# A nanobody against a bacterial DeoR-family transcriptional regulator

Target, a DeoR-family transcriptional regulator: MAAKDRIQAIKQMVANDKKVTVSNLSGIFQVTEETIRRDLEKLEDEGFLTRTYGGAVLNTAMLTENIHFL

Starting nanobody, numbered sequentially along the chain: QVQLVESGGGSVQAGGSLRLSCAASGRTSSIDVMAWFRQAPGKERENVAVIFLRNGRTYYAESVKGRFTISRDNAKNTVYLQMNSLKPEDTAVYYCAAIIFLTGGPDKGGTITYWGQGTQVTVSS

Here is the predicted structure of the unmutated complex.
Amino acid sequence: MAAKDRIQAIKQMVANDKKVTVSNLSGIFQVTEETIRRDLEKLEDEGFLTRTYGGAVLNTAMLTENIHFL
Amino acid sequence: QVQLVESGGGSVQAGGSLRLSCAASGRTSSIDVMAWFRQAPGKERENVAVIFLRNGRTYYAESVKGRFTISRDNAKNTVYLQMNSLKPEDTAVYYCAAIIFLTGGPDKGGTITYWGQGTQVTVSS
Repeated sequence: MAAKDRIQAIKQMVANDKKVTVSNLSGIFQVTEETIRRDLEKLEDEGFLTRTYGGAVLNTAMLTENIHFL
Repeated sequence: QVQLVESGGGSVQAGGSLRLSCAASGRTSSIDVMAWFRQAPGKERENVAVIFLRNGRTYYAESVKGRFTISRDNAKNTVYLQMNSLKPEDTAVYYCAAIIFLTGGPDKGGTITYWGQGTQVTVSS
């Protein structure tokens, strides 16, 4: 899966589940944890999520944006 | 321990369809995610489709969205990949994977992944 597709899938997973872990994403996509950390860094820079120890959680402001999408 | 066996691969002309199956046996109740990967000659293995077994949510690579569907038959512990509108660039060995999430604290996480043997899909123009 190209990096863009993987990052889009991670974005959807965080929106649905509210949190993700680096280890689980690494296993799902079969990429290194370093690769997942870079993906999460990009999403954090966009304001979509907040990185945590070992993963990330949905930025609470994104719930409002999801409602507007509907 | 989990064993996975793929089937349903073969040769088909462009525009055709195939349905792959992945039968899981052993300690299947612990599986968190089932996924399909593929590897074309000279390329890295890539994720194609993912299904979360707890909630049935699915995710797809952009190159296959609208053409491929991942699904599960819980009664048989079997996961499927329905592949429609096949293109020559879909030619690859397709692998089924079962992923188990390990729990044990923030520093002790990880996954266990089981792989099938792979099944060849060849799409000719």

All structures and binding outcomes here were predicted by computation, and none was measured in an assay.

## CDR3 and CDR2 against the target's helices

Round 1 made the replacement I99->E in CDR3, where the isoleucine lay against target G27. Computed binding went down sharply, and the starting design remained the current lead. The variant had no reliable pose. Glycine exposes the helix backbone, which probably suits a nonpolar cover better than a carboxylate that needs water or a partner.

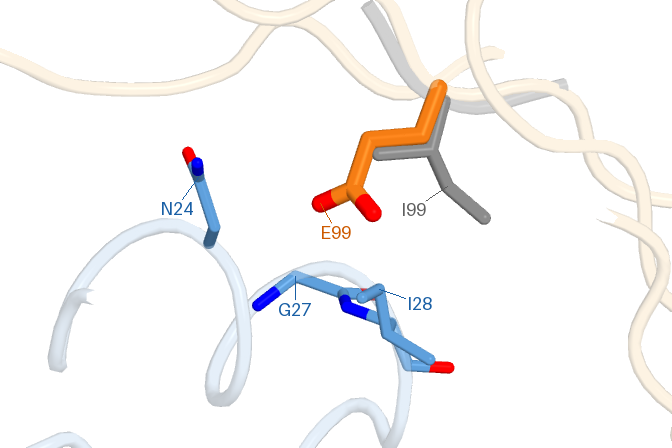
I99->E overlaid on the earlier design's pose, with the old side chain gray, the new one orange, and target N24, G27 and I28 blue. Throughout, dashed lines are the polar contacts of just the one model drawn; some don't hold up in repeat predictions, and the text doesn't count them.

Round 2 tried Y59->Q in CDR2. The tyrosine rested on target Q12 and M13 and hydrogen bonded to N16. The replacement was predicted to be strongly deleterious, and no dependable pose emerged. Glutamine can still hydrogen bond, so the missing ring was the likelier problem.

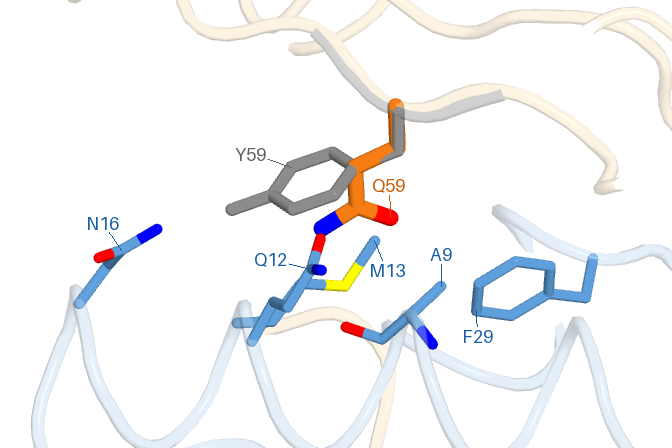
Y59->Q overlaid on the earlier design's pose, near target Q12, M13 and N16.

Round 3 combined G105->P/P106->Y, at CDR3 positions with no lasting target contact. The pair was computed to be favorable and became the current lead. Neither new residue settled on the target, although binder E46 now touched target M1 and binder D107 left target Y53. Moving the proline may have reshaped the loop, but the contacts did not explain the gain, and neither replacement could be credited alone.

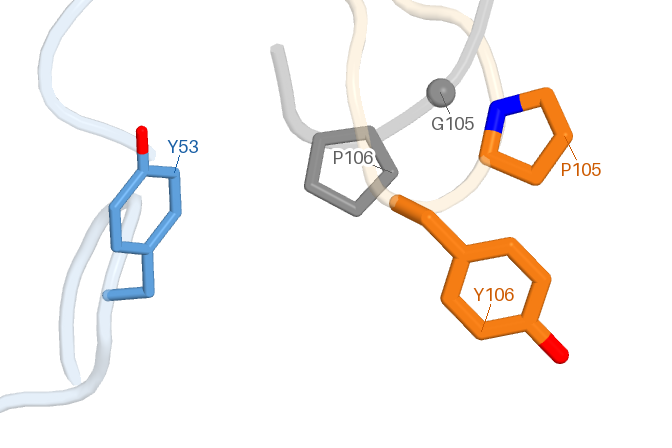
G105->P/P106->Y, shown with target Y53.

## Around target I28 and the neighboring helix faces

In round 4, the replacements were V50->L/G110->S. Binder V50 touched target I28, and the backbone of binder G110 hydrogen bonded to target S23. Together they were predicted to be neutral and were not kept. L50 leaned on target M13 instead, and S110 only grazed S23 and N24. Binder Y59 reached target A9, while binder E46 lost target M1 and binder N47 lost target F29. The gains and losses may have canceled.

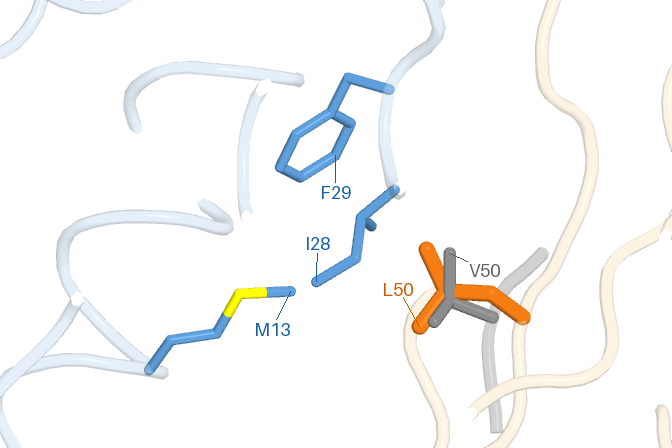
V50->L, shown with target M13, I28 and F29.

Round 5 paired R57->Y/F101->Y. Binder R57 lay against target N16, hydrogen bonded to its backbone and formed a salt bridge with D17, while binder F101 covered target N24 and I28. The pair was expected to reduce affinity greatly and gave no trustworthy pose. Removing the charge, adding a hydroxyl near a nonpolar patch, or both could have been responsible.

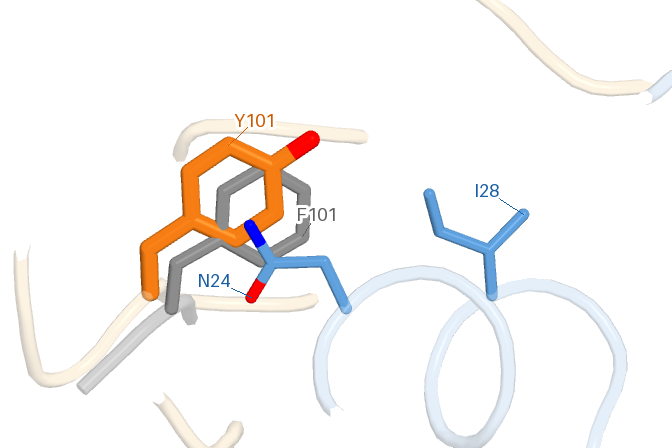
F101->Y, shown with target N24 and I28.

Round 6 tested V50->I, again changing the CDR2 valine that touched target I28. Computed binding went up, making this the current lead. I50 kept I28 and also reached target F29. Binder N47 traded its F29 contact for a backbone hydrogen bond with target M1, which binder E46 no longer leaned on. Isoleucine preserves valine's branch near the backbone and adds a carbon, so it probably extended the hydrophobic contact in a direction that leucine had not.

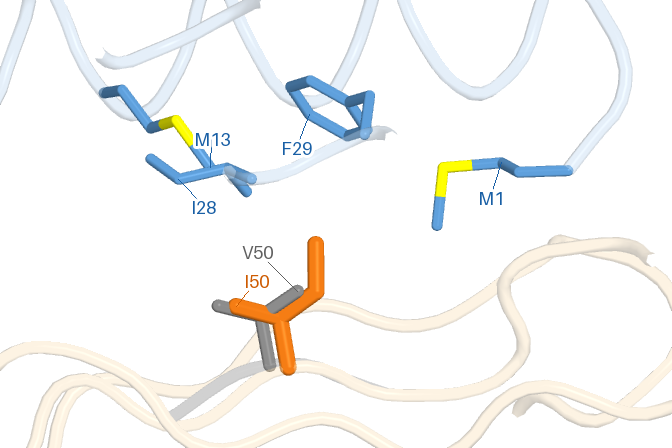
V50->I, shown with target M13, I28 and F29.

Round 7 applied the same chemistry in CDR1 with V33->I, where the valine also touched target I28. The replacement was computed to be very unfavorable. I33 still met I28, and the model even gained contacts: binder I99 with target I28, a salt bridge from binder R57 to target D17, and a backbone hydrogen bond from binder D107 to target S23. These did not account for the drop, though position 33 may have had no room to spare.

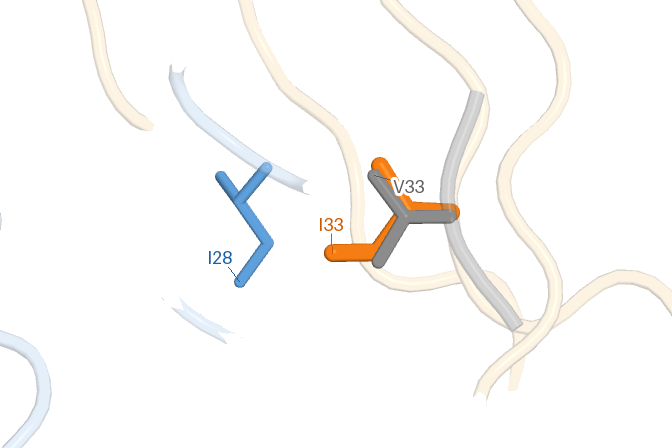
V33->I, shown with target I28.

Round 8 tried V33->P at that same contact with target I28. Computed binding fell steeply. P33 hardly reached I28, and binder I99 shifted from target G27 onto I28. Proline also constrains the backbone and removes its amide hydrogen. Together with the isoleucine result, this suggested that the site needed valine's particular size and shape.

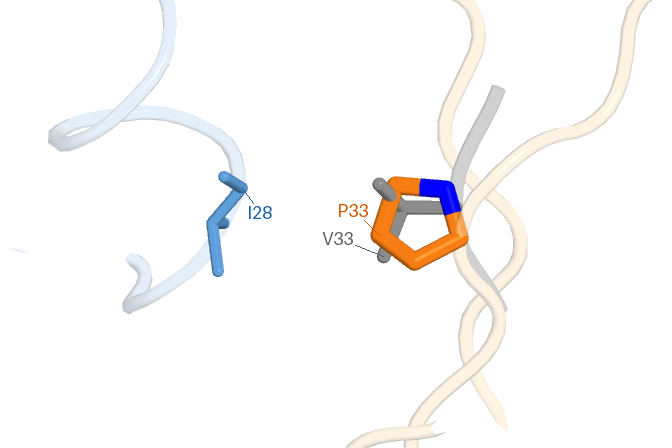
V33->P, shown with target I28.

Round 9 introduced Y59->V. In the current lead, the tyrosine spanned target A9, Q12 and M13 and hydrogen bonded to N16. The replacement was predicted to be highly deleterious. V59 merely brushed target M1 and A9, while binder I99 picked up target I28. A short nonpolar side chain apparently could not cover the helix face as the ring had.

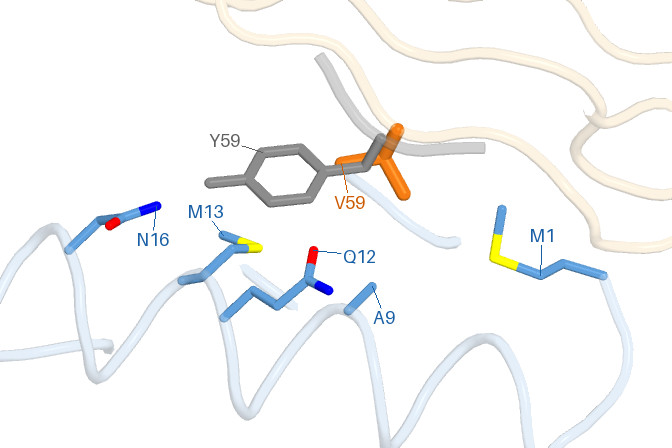
Y59->V, shown with target M1, A9, Q12, M13 and N16.

Round 10 combined I50->S/Y59->H, altering the binder's contact with target I28 and F29 along with its contact with A9, Q12, M13 and N16. A large fall in computed binding followed, and the variant could not be placed reliably. Both new side chains were smaller and more polar, which probably weakened the hydrophobic contacts, but their effects could not be separated.

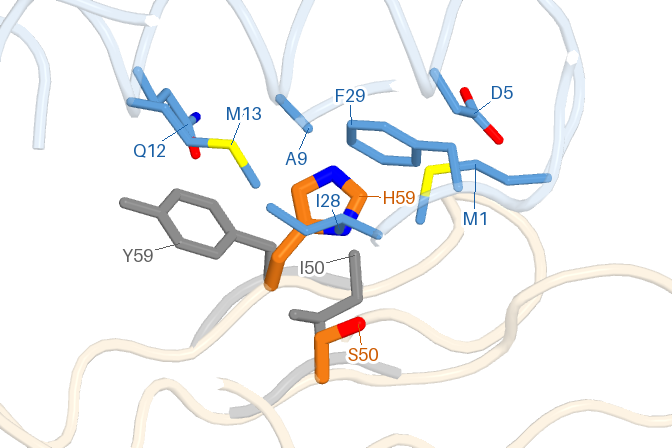
I50->S/Y59->H overlaid on the earlier design's pose, near target A9, Q12, M13, I28 and F29.

Round 11 made F101->T, replacing the CDR3 ring that covered target N24 and I28. This was expected to reduce affinity substantially. T101 retained N24 but lost I28, suggesting that the phenylalanine mattered for its nonpolar reach to that isoleucine.

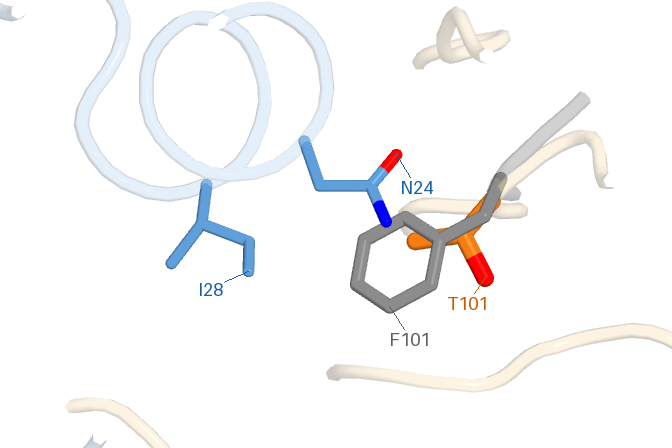
F101->T, shown with target N24 and I28.

Round 12 joined Y59->T/F101->G, at the binder rings lying on target A9, Q12, M13 and N16 and on target N24 and I28, respectively. The combination was computed to be severely unfavorable, with no credible pose. Either loss might have sufficed, since shrinking each ring separately had already been costly.

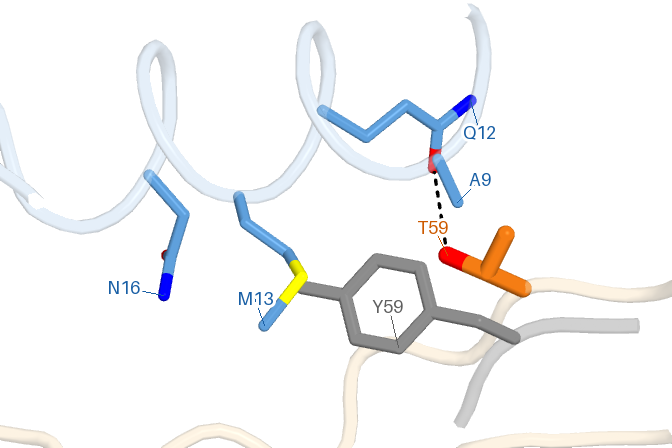
Y59->T, shown with target A9, Q12, M13 and N16.

## CDR2 along the target helix from A9 to D17

Round 13 tried N55->D, where the binder's asparagine just skimmed target D17. The replacement was predicted to be beneficial and was carried into the current lead. D55 only grazed target N16, but binder R57 formed its salt bridge with D17, and binder Y59 lost its hydrogen bond to N16. The aspartate may have helped orient the nearby arginine. That reading was tentative, because the salt bridge had also appeared in designs without D55.

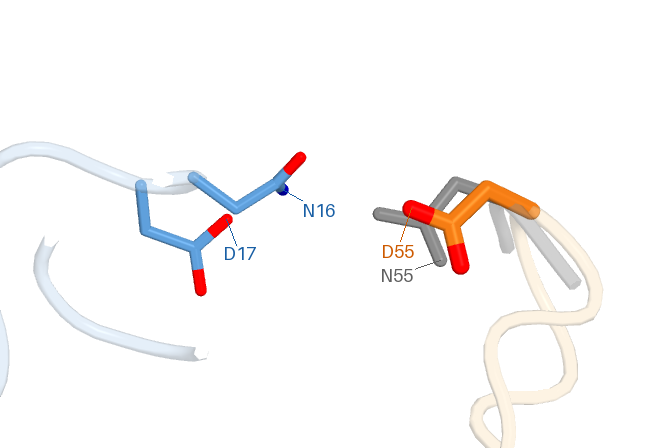
N55->D, shown with target N16 and D17.

Round 14 tested Y59->A, with the tyrosine now lying on target A9, Q12 and M13. Computed binding dropped a long way. A59 made only glancing contact with target M1 and A9. Since the current lead already lacked the hydrogen bond to N16, the ring's broad surface looked like the tyrosine's main contribution.

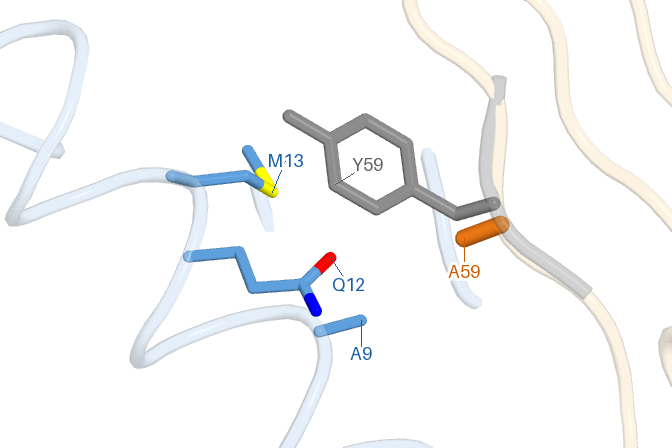
Y59->A, shown with target A9, Q12 and M13.

## CDR3 near target S23 and Q30

Round 15 brought in G109->K/T113->I. Binder G109 lightly touched target S23, and binder T113 hydrogen bonded to target Q30. The pair was computed to be unfavorable. K109 found no stable contact, and I113 lay against Q30 without the hydrogen bond. The cost could have come from losing that bond, from losing glycine's flexibility, or from both.

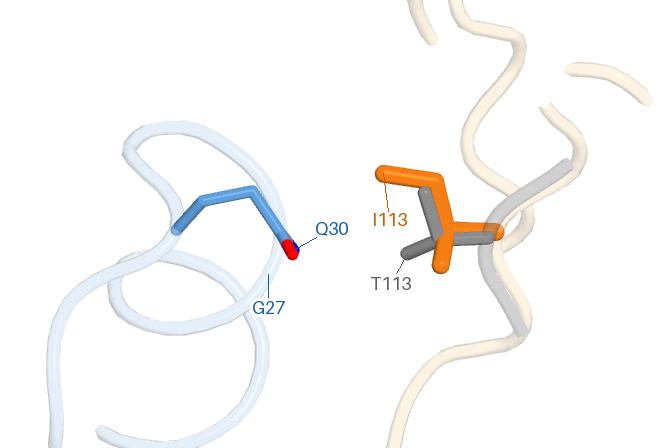
T113->I, shown with target G27 and Q30.

Round 16 made G110->M, at a glycine that skirted target S23 and N24. A large reduction in affinity was expected from it. M110 barely met S23, although the backbone of binder G109 gained a hydrogen bond there. Serine had been tolerated at position 110 alongside V50->L, so methionine's bulk may have disturbed the loop while adding little contact.

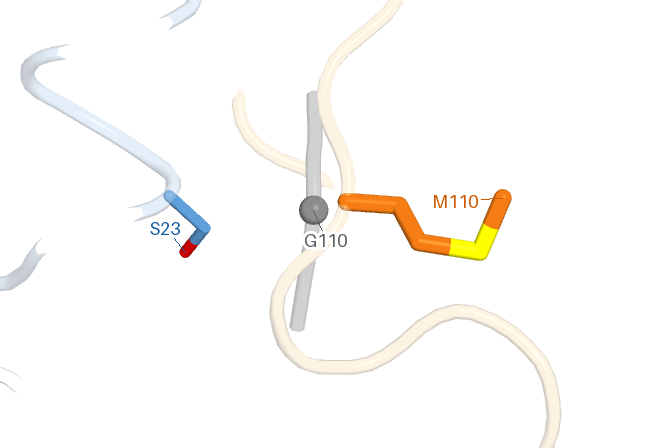
G110->M, shown with target S23.

## The loops facing target D17 and G54

Round 17 tried R57->S, replacing the CDR2 arginine that rested on target N16 and paired with D17. Computed binding went down markedly. S57 hydrogen bonded to target K18, which also touched binder F52 and formed a salt bridge with binder D55. Binder Y59 regained its bond to target N16 but left A9. The loop seemed to have shifted, and its new contacts apparently did not make up for the arginine's reach and charge.

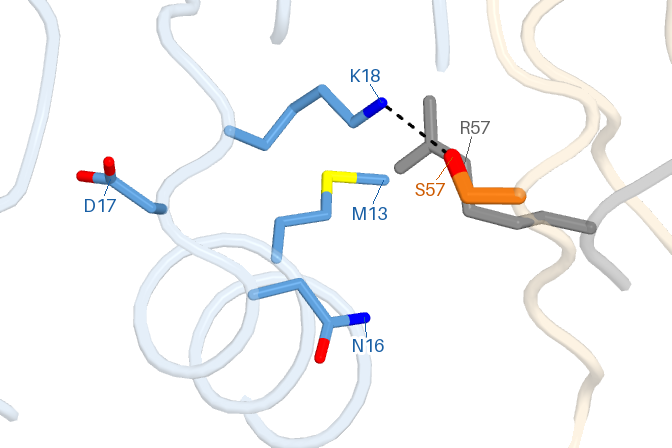
R57->S, shown with target N16, D17 and K18.

Round 18 tested R57->Y by itself, at the same contact with target N16 and D17. It was predicted to be deleterious, though less so than serine. Y57 still leaned on N16, but the salt bridge was gone and binder D55 sat near the like-charged D17. Binder Y59 again exchanged target A9 for the N16 bond. Tyrosine probably supplied some of arginine's bulk without balancing the charges. The steeper fall in round 5 hinted that F101->Y had carried its own cost, although the lead differed then.

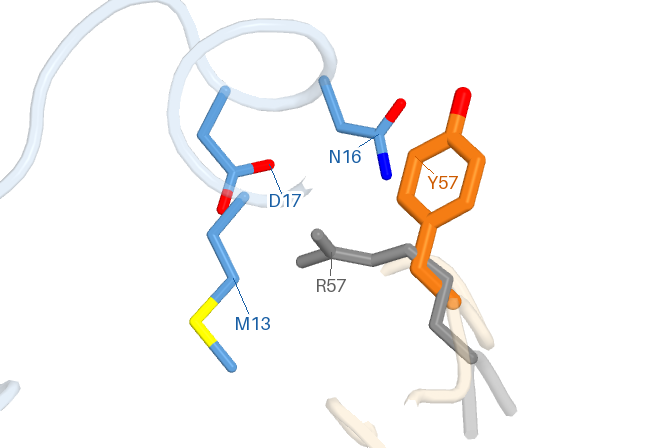
R57->Y, shown with target M13, N16 and D17.

Round 19 made D107->L in CDR3, where the aspartate touched target G54. Computed binding was essentially unchanged, and the current lead stood. L107 held no persistent target contact, suggesting that this peripheral contact contributed little.

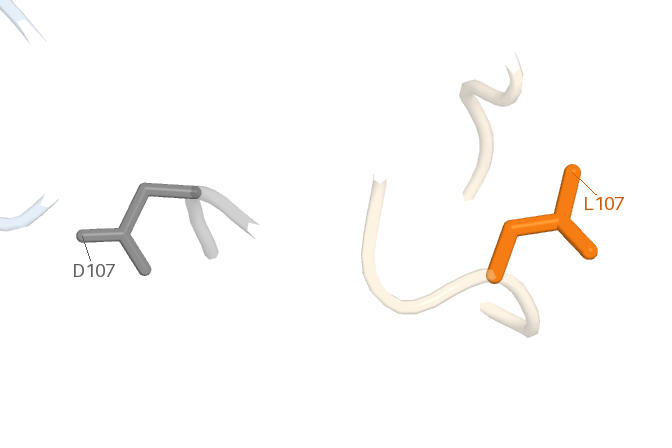
D107->L, with the old binder overlaid on the new pose and no target residue near enough to be drawn.

## The whole interface

The best design was the lead from round 13, carrying V50->I/N55->D/G105->P/P106->Y. It had a confidently modelled interface and was predicted to bind far better than the starting nanobody.

Its sequence: QVQLVESGGGSVQAGGSLRLSCAASGRTSSIDVMAWFRQAPGKERENVAIIFLRDGRTYYAESVKGRFTISRDNAKNTVYLQMNSLKPEDTAVYYCAAIIFLTGPYDKGGTITYWGQGTQVTVSS

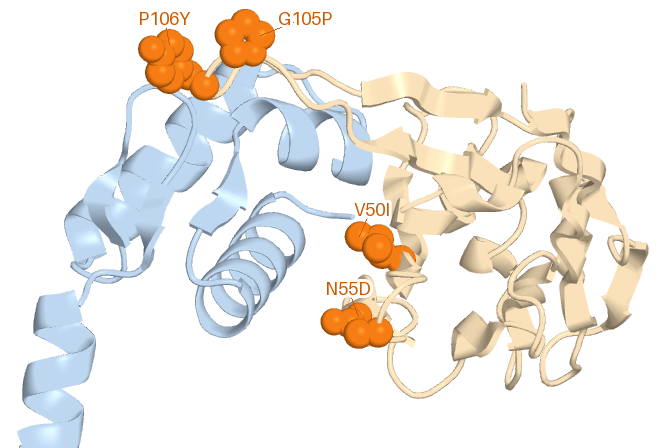
The final complex, with the target pale blue, the binder pale orange and the side chains that differ from the start as orange spheres.

The predictions favored a closely fitted nonpolar surface over target G27, I28 and F29. On the binder, this meant valine at 33, isoleucine at 50 and 99, and phenylalanine at 101. Binder F52 also bridged target M13 and I28, and framework residues F37 and W115 met target Q30, but these were never varied.

Along the neighboring target helix, the models preferred the ring of binder Y59 across A9, Q12 and M13, and the long, positive R57 against N16 and D17, with aspartate nearby at binder position 55. In CDR3, they favored P105 and Y106 as a pair and a small residue at 110. Less certainly, they supported keeping binder G109 and the hydrogen bond from binder T113 to target Q30, while position 107 accepted either aspartate or leucine.

The predictions argued against a negative charge at binder position 99, smaller side chains in place of the rings at 59 and 101, loss of the arginine at 57, bulk at 110, and even the modest step from valine to isoleucine at 33.